The target was a MIP18 family-like domain-containing protein.

Target sequence: MSPTKEQILEALKQVYDPEIPVDIVNLGLICDVAVQAGEVHVRMTMTSPGCPVGDFLAREVERAIMKLPGVETVSVELVWNPPWTPDRMSADAKQQLRW

Starting nanobody, numbered sequentially along its chain: EVQLVESGGGLVQPGGSLRLSCAASGFTDSNSVMSWVRQAPGKGLEWIGRITDDGDTLYNPSLQSLVTISRDNSKNTLYLQMNSLRAEDTATYYCARLDILPYLELYWGQGTTVTVSS

The predicted pose of the binder on its target:
């Protein structure tokens, strides 16, 4: 049985940016999640273009989603438009960073 | 003026060890995350790992058995210890510093080149 988009987003709250101590969902990095049967496609961004952690995070996202039951493949696409801004962070994330 | 300067690169034989240094100057915020990144010839950037201001480390799993990151805050210096080096570790090694407040500002050093060759 395929995971729901909500289950995927909940799993992604376990994934933290390695340098900014906030999970990638609350940091506002997730742009889109699409589920088709056992295939999951994630579009995500980074806080700055060309950020060296992007490939590392893409692998961590793939790993986290692959643990969910019913997932056969995961693809992660790094996207840069529209650019990330601090307004994409949740209120909780802003408080955690003392923003 | 803020500055990051790497040093310690050079030619090393396979199986050898090398310690890279990154001297930071001009920064006033003690609350920073510092990292090492490398770029092999013709390849993209590969994140090695980072260390927080209080010494907590996190490594790229593919590299964690080969590297150790440390910092000496009294000297404003970041270190990368590399062991059991292989030809594939040939790269330019950069240090980077992320200041989270007041804006997410990322600073880069100029890089130091490591060549692993017999």
């Amino acid at each position: 049985m395929s995971p729901t988009k909500e289950q995927i987003l909940e799993a992604l709250k376990q994934v933290y940016d390695p340098e900014i101590p906030v999970d990638i969902v609350n940091l506002g990095l997730i742009c889109d999640v699409a589920v088709q049967a056992g295939e999951v496609h994630v579009r995500m961004t980074m806080t700055s273009p060309g950020c060296p952690v992007g490939d590392f995070l893409a692998r961590e996202v793939e790993r986290a989603i692959m643990k969910l039951p019913g997932v056969e493949t995961v693809s992660v696409e790094l996207v840069w438009n529209p650019p990330w801004t601090p307004d994409r962070m949740s209120a909780d994330a802003k408080q955690q960073l003392r923003w | 003026e803020v500055q990051l300067v790497e040093s310690g690169g050079g030619l090393v034989q396979p199986g050898g060890s090398l310690r890279l240094s990154c001297a930071a100057s001009g920064f006033t915020d003690s609350n920073s995350v510092m990292s090492w990144v490398r770029q092999a010839p013709g390849k993209g950037l590969e994140w090695i790992g980072r260390i927080t201001d209080d010494g907590d480390t996190l490594y790229n799993p593919s590299l964690q058995s080969l590297v150790t990151i440390s910092r000496d805050n009294s000297k404003n210096t970041l270190y990368l210890q590399m062991n059991s080096l292989r030809a594939e570790d040939t790269a330019t090694y950069y240090c980077a510093r992320l200041d989270i407040l007041p804006y997410l500002e990322l600073y880069w050093g100029q890089g130091t080149t490591v060549t692993v060759s017999s």

All structures and binding outcomes described here were computed, and none was measured.

## Round 1: L58T, L101M

With L58T in CDR2 and L101M in CDR3, predicted affinity fell sharply. In the starting design, binder L58 lay against target P18 and binder L101 against target R98. The variant could not be placed reliably on the target, leaving no new contacts to explain the loss. The starting design remained the running best.

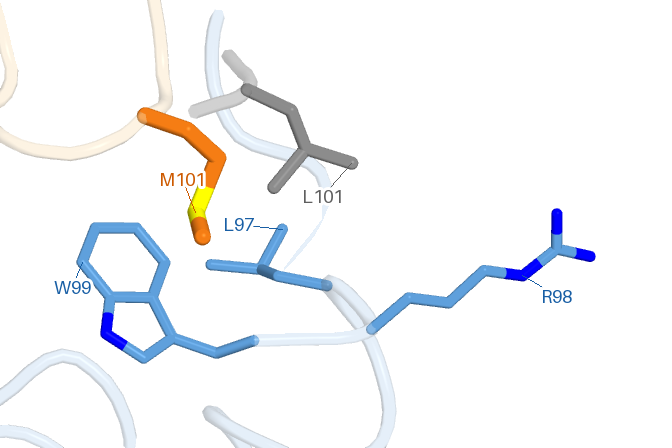
L101M near target L97, R98 and W99, with the old side chain in gray, the new one in orange and target residues in blue. Here and below, any dashes link polar atoms that lie close in one sampled model; the discussion ignores those that don't recur across predictions.

## Round 2: S35Y, L101Y

S35Y in CDR1 and L101Y in CDR3 were predicted to destabilize the complex severely. Binder S35 had hydrogen-bonded to target E19, and a tyrosine ring may have been too large for that space. This was only an inference, since no dependable pose emerged and the binder leucine beside target R98 had also changed.

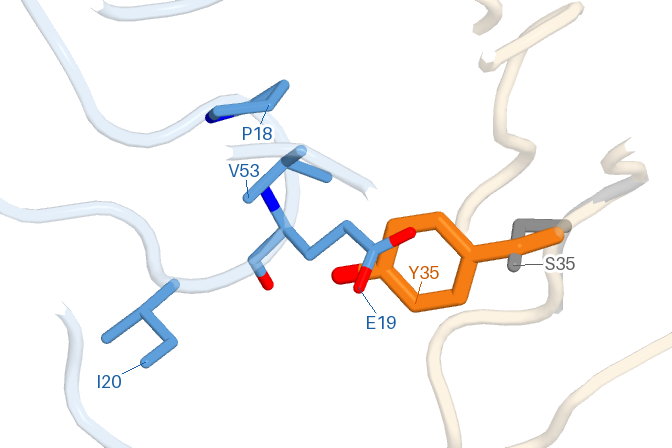
S35Y overlaid on the earlier design's pose, with target P18, E19, I20 and V53.

## Round 3: L98H, I100M, P102W

Three CDR3 edits, L98H, I100M and P102W, brought a large fall in predicted affinity. Binder L98 had rested on target E19 and I20, and binder I100 on target L97, while binder P102 only grazed target W99. The variant's placement was uncertain, and the effects of the three edits could not be separated.

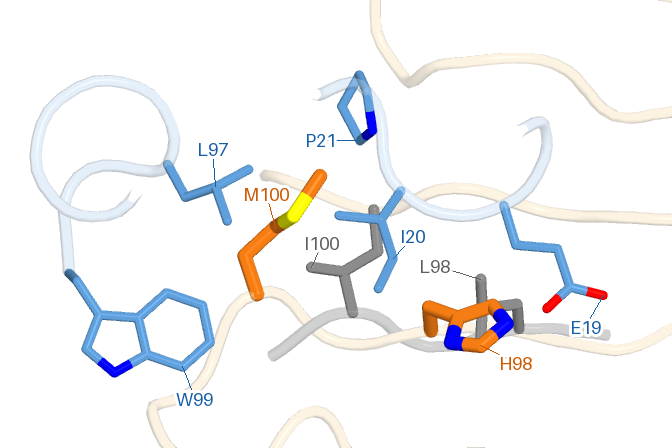
I100M and L98H beside target E19, I20, P21, L97 and W99.

## Round 4: E105K, L106R

With E105K and L106R in CDR3, predicted affinity rose sharply. Binder L106 had made no lasting contact, whereas the arginine formed a salt bridge with target E19 and lay against target P52. Binder position 105 had no stable partner before or after, and binder L101 lost its contact with target R98.

Arginine plausibly suited the site because its long chain could run past the proline and bring a positive charge to the glutamate. E105K also made the loop more positive and may have contributed. Both edits were carried forward in the new running best.

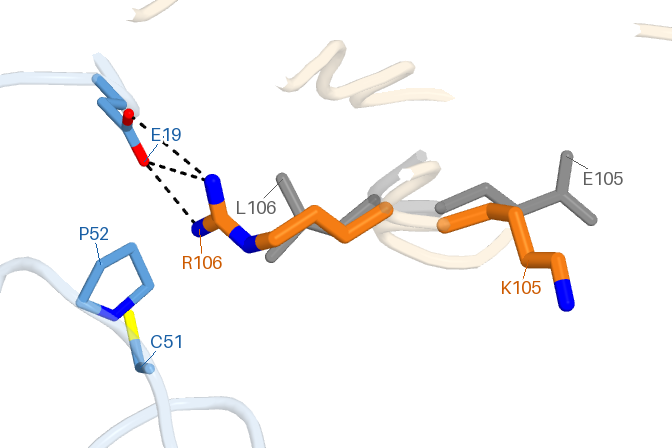
L106R and E105K with target E19, C51 and P52.

## Round 5: L98K, D99Q, Y103K

The CDR3 edits L98K, D99Q and Y103K were predicted to stabilize the complex further. Binder K98 packed against target E19 and I20 as the leucine had. Binder position 99 still lacked a steady contact, and position 103 still only brushed target W99. Elsewhere, binder L101 regained target R98, while binder R50 stopped packing against target E19.

All three edits shifted the loop toward positive charge, which may have complemented target E19, but the contacts singled out no cause. This variant became the running best.

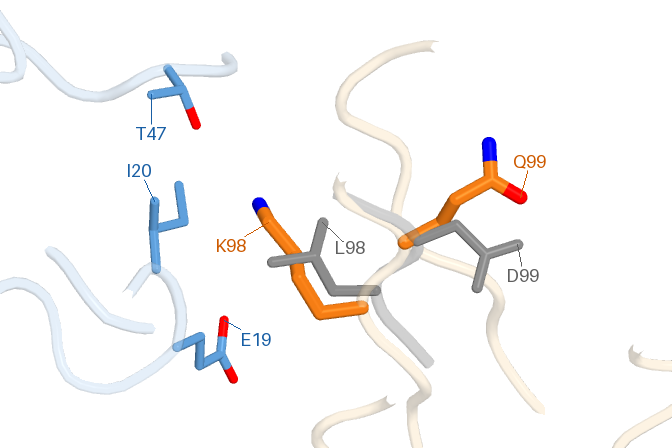
L98K and D99Q near target E19, I20 and T47.

## Round 6: L101H, R106L

L101H, paired with the reversion R106L, made predicted affinity fall steeply. Binder L106 could not form the salt bridge to target E19 and scarcely reached target P52. Binder H101 kept target R98 and hydrogen-bonded to the backbone of target L97, but gave up target W99, and binder I100 came away from target L97. Binder K98 picked up a salt bridge to target E19, apparently too little to compensate.

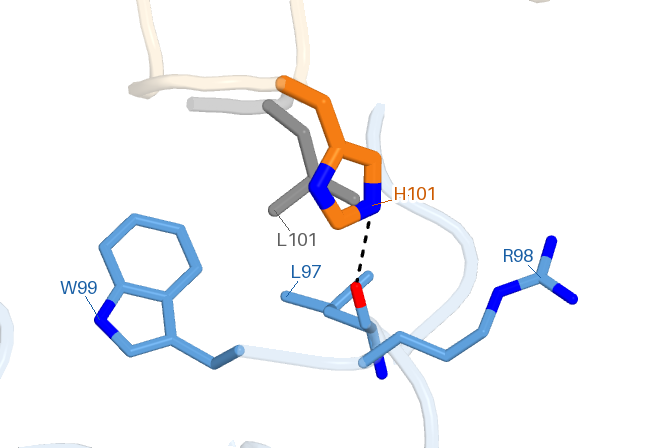
L101H beside target L97, R98 and W99.

## Round 7: S35N, K103T

Together, S35N and K103T were predicted to destabilize the complex greatly. No trustworthy pose was found. Binder K103 had hardly touched target W99, whereas binder S35 had hydrogen-bonded to target E19. Asparagine can also donate a hydrogen bond, so its extra size may have mattered, although the lost lysine charge could not be excluded.

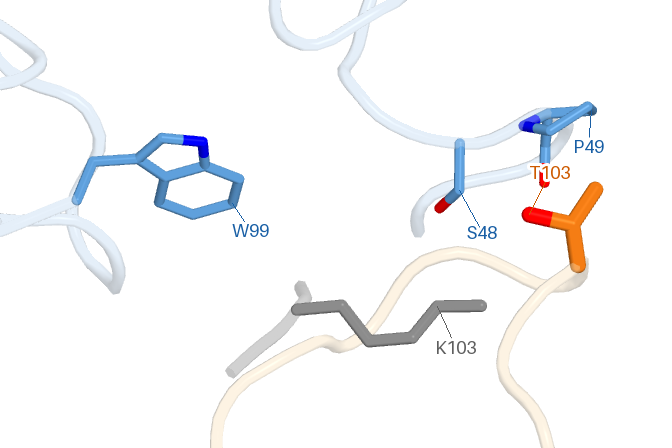
K103T overlaid on the earlier design's pose, with target S48, P49 and W99.

## Round 8: L101R, L104A

After L101R and L104A, predicted affinity fell far below the running best. Binder L104 had nestled among target I20, T47, W84 and W99, and alanine only skimmed T47 and W84, probably leaving this largely nonpolar pocket underfilled. Binder R101 kept target W99 and hydrogen-bonded to the backbone of target L97, but left target R98.

Binder K98 gained polar contacts with target E19, T47 and S48. However, two framework hydrogen bonds disappeared, from binder W47 to target E19 and from binder N60 to target R59.

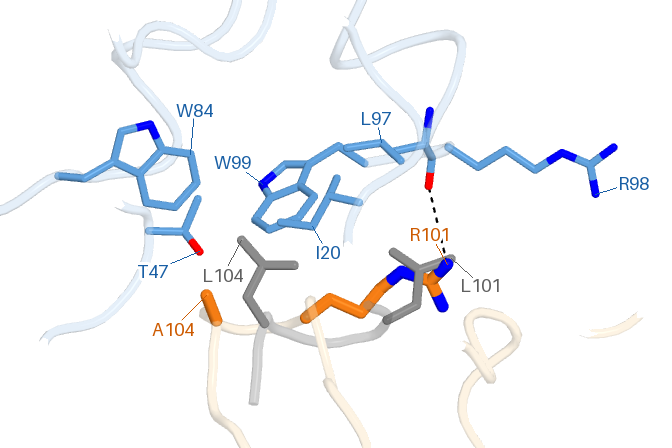
L101R and L104A among target I20, T47, W84, L97, R98 and W99.

## Round 9: L101Y, L104M, R106M

The combination of L101Y, L104M and R106M was predicted to destabilize the complex strongly. Binder Y101 retained target W99 but not R98, and binder M104 retained target I20 and W84 but not T47 or W99. Uncharged binder M106 only grazed target E19, which also lost its hydrogen bond from binder W47. Thinner packing and the missing salt bridge could both have contributed.

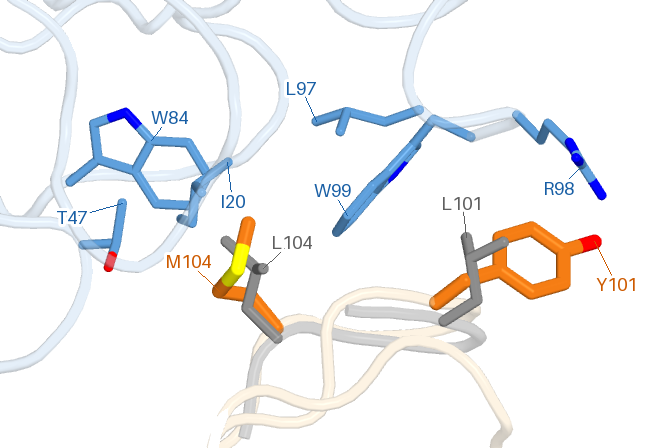
L104M and L101Y among target I20, T47, W84, L97, R98 and W99.

## Round 10: L101Y, R106Q

With L101Y and R106Q, predicted affinity fell. This time binder Y101 kept target R98 and lost W99. Binder Q106, polar but neutral, made only glancing contact with target E19 and no longer packed against target P52. Binder K98 took over the salt bridge while losing target I20, which suggested that it was an incomplete substitute for the arginine.

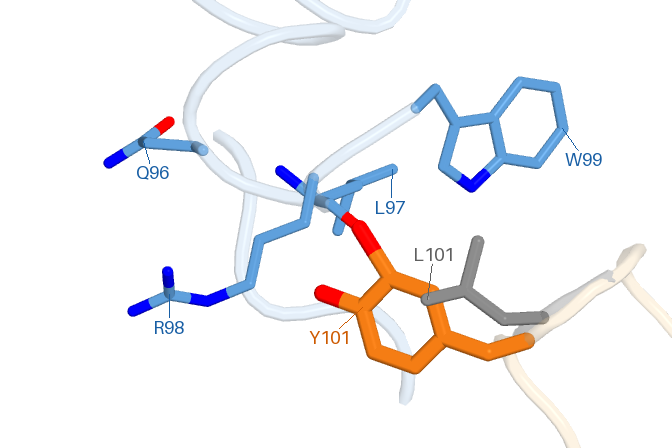
L101Y beside target Q96, L97, R98 and W99.

## Round 11: R50Q, K98R

R50Q in CDR2 and K98R in CDR3 produced a steep fall in predicted affinity. Binder position 50 lost its hydrogen bond to the backbone of target P18 and sat against target P21 instead. The new binder R98 hydrogen-bonded to the backbone of target E19 and kept target I20.

The nanobody also shifted on the target. Binder L45 met target P18 and F56, and binder W47 bonded to the backbone of target E19, but binder V33 and S35 lost that glutamate and binder V37 lost target P52. Binder R50 may therefore have helped set the orientation.

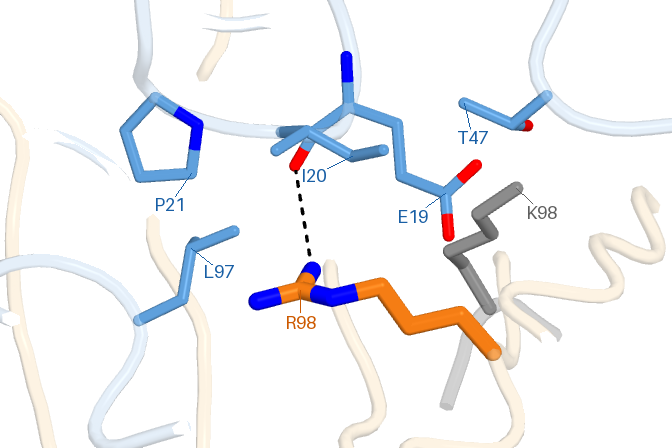
K98R near target E19, I20, P21, T47 and L97.

## Round 12: V33A, R50K, L104E

V33A, R50K and L104E, one in each CDR, were predicted to destabilize the complex severely. The replaced residues had contacted target E19, target P18 and the pocket around target W84, respectively. Burying a carboxylate in that nonpolar pocket was a likely cost, but the new pose was too uncertain to confirm it.

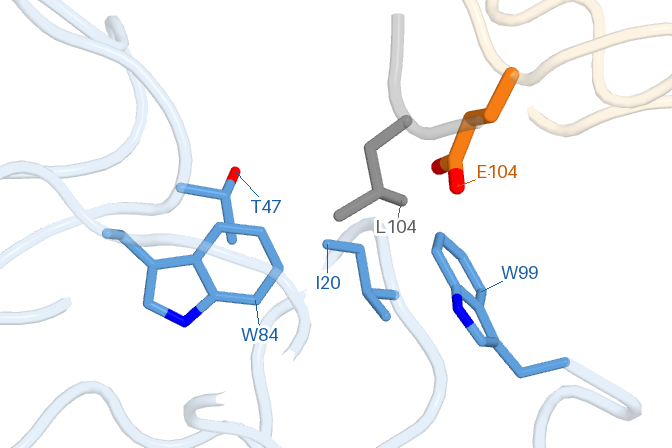
L104E overlaid on the earlier design's pose, with target I20, T47, W84 and W99.

## Round 13: L101A, L104W

When L101A was combined with L104W, predicted affinity fell a long way. Binder W104 kept all of the leucine's partners and added target M89 and L97, and binder K98 gained a hydrogen bond to target T47. Binder A101 lost target R98 and scarcely met W99. That loss may have outweighed the gains, or the indole may have fitted poorly; the contacts did not settle which.

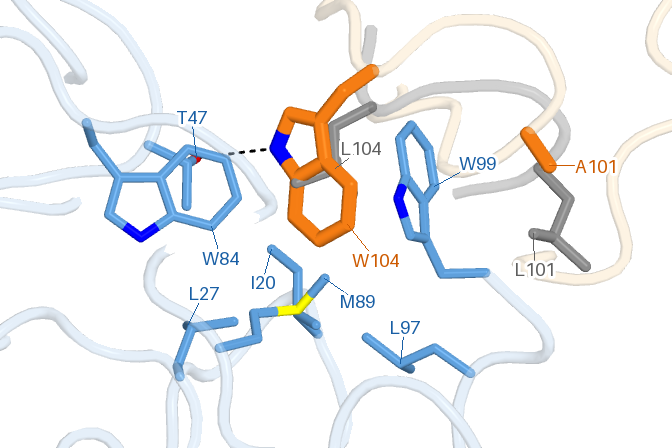
L104W and L101A among target I20, T47, W84, M89, L97 and W99.

## Round 14: R50G, Y59R, I100A

R50G, Y59R and I100A were predicted to destabilize the complex greatly, and no reliable arrangement was obtained. Glycine removed the binder side chain that had bonded to the backbone of target P18, and alanine shortened the one resting on target L97. Either could have been costly. Binder Y59, in CDR2, had only brushed target F56.

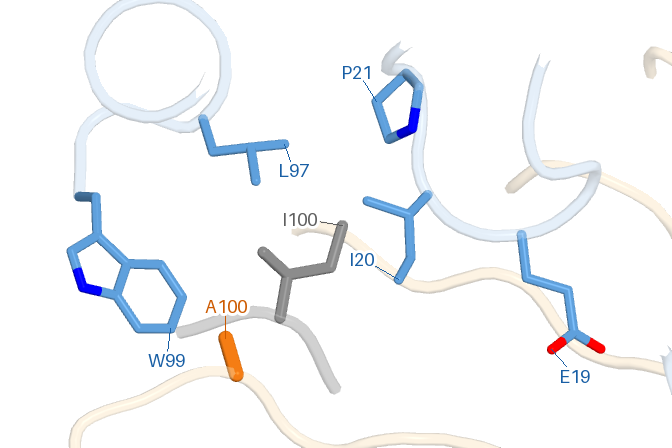
I100A overlaid on the earlier design's pose, with target E19, I20, P21, L97 and W99.

## Round 15: L101P, K103I, R106K

With L101P, K103I and R106K, predicted affinity fell sharply. Binder K106 preserved the salt bridge to target E19 but lost target P52. Binder P101 held only target W99, and binder I103 found no steady partner.

Binder N31 and K98 gained hydrogen bonds to the target's E19 backbone and T47, respectively, while packing was lost between binder K98 and target E19 and between binder L104 and target I20. Proline may have distorted CDR3, and keeping the salt bridge was not enough in this combination.

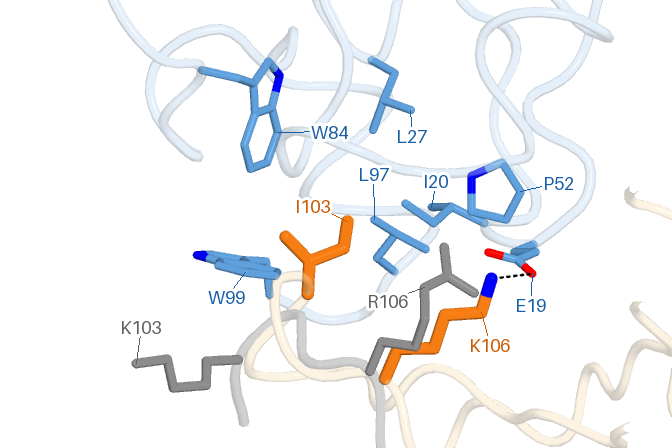
R106K and K103I with target E19, I20, P52, W84 and W99.

## Round 16: I100L, R106S

The pair I100L and R106S was predicted to destabilize the complex. Binder position 100 moved from target L97 to I20, and binder L104 lost target W99. The short binder S106 only skimmed target S48, giving up both of the arginine's contacts. Binder K98 again formed a salt bridge with target E19, seemingly without making up the difference.

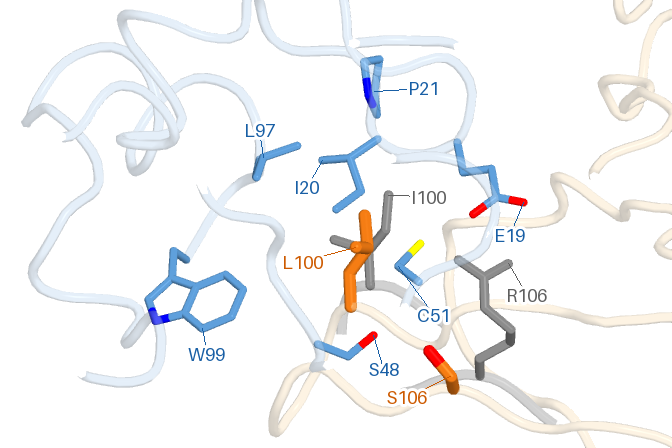
I100L and R106S with target E19, I20, S48, L97 and W99.

## Round 17: K103D, R106M

K103D and R106M led to a fall in predicted affinity. Binder position 103 remained at the fringe of target W99, while binder M106 lost the salt bridge to target E19 and the packing on target P52. The hydrogen bonds from binder W47 to target E19 and from binder N60 to target R59 also went. Weaker engagement of the glutamate by a less positive loop was a plausible explanation.

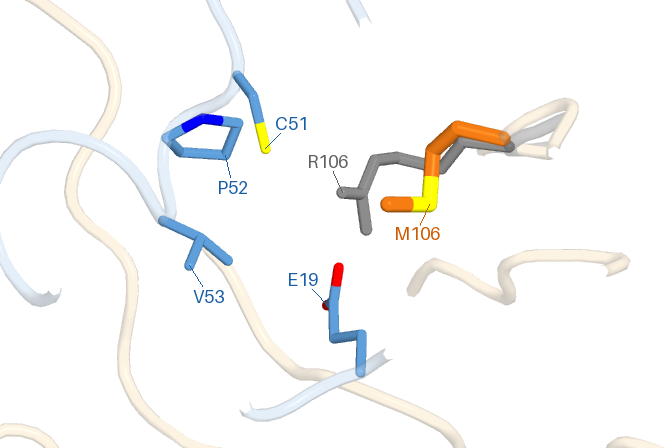
R106M near target E19, C51, P52 and V53.

## Round 18: L101Y, R106I

L101Y with R106I was predicted to destabilize the complex severely. Isoleucine could not replace the charge that binder R106 had offered target E19, but without a credible pose the size of the loss went unexplained. The running best was unchanged.

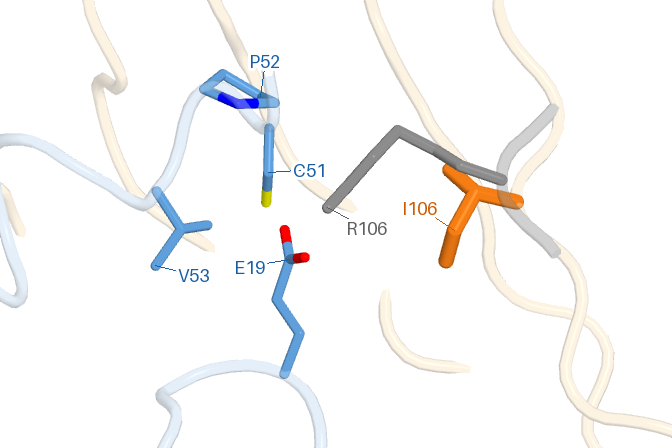
R106I overlaid on the earlier design's pose, with target E19, C51, P52 and V53.

## The resulting design

The overall best was the round 5 design, carrying L98K, D99Q, Y103K, E105K and L106R. Its predicted affinity was far above that of the start, and its interface was modelled with confidence.

Final sequence: EVQLVESGGGLVQPGGSLRLSCAASGFTDSNSVMSWVRQAPGKGLEWIGRITDDGDTLYNPSLQSLVTISRDNSKNTLYLQMNSLRAEDTATYYCARKQILPKLKRYWGQGTTVTVSS

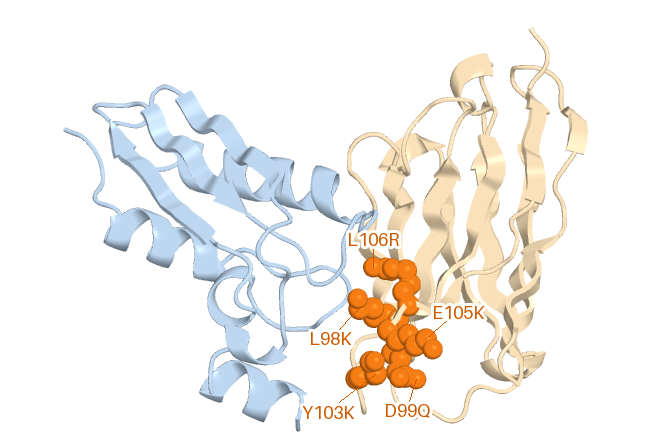
The whole final complex, with the target in pale blue, the binder in pale orange and side chains that differ from the start as orange spheres.

The predictions favored a binder that surrounded target E19 with hydrogen-bond donors and positive charge, supplied here by binder S35, W47, K98 and R106. Of the residues tried at binder position 106, only arginine both paired with that glutamate and packed against target P52. Binder R50 added a hydrogen bond to the backbone of the neighboring target P18.

Around this polar center, the predictions favored medium-sized aliphatic side chains: binder L104 among target I20, T47, W84 and W99, binder L101 against target R98 and W99, and binder I100 against target L97. The binder's unedited framework residues V37, L45, W47 and W108 covered target P52, while binder W47, L58 and P61 met target F56.

Because edits always came in groups, preferences at single positions remained inferences. Within that limit, the predictions argued against replacing binder R106 or R50, enlarging binder S35, exchanging binder L101, or placing a tiny, very bulky or charged side chain at binder position 104.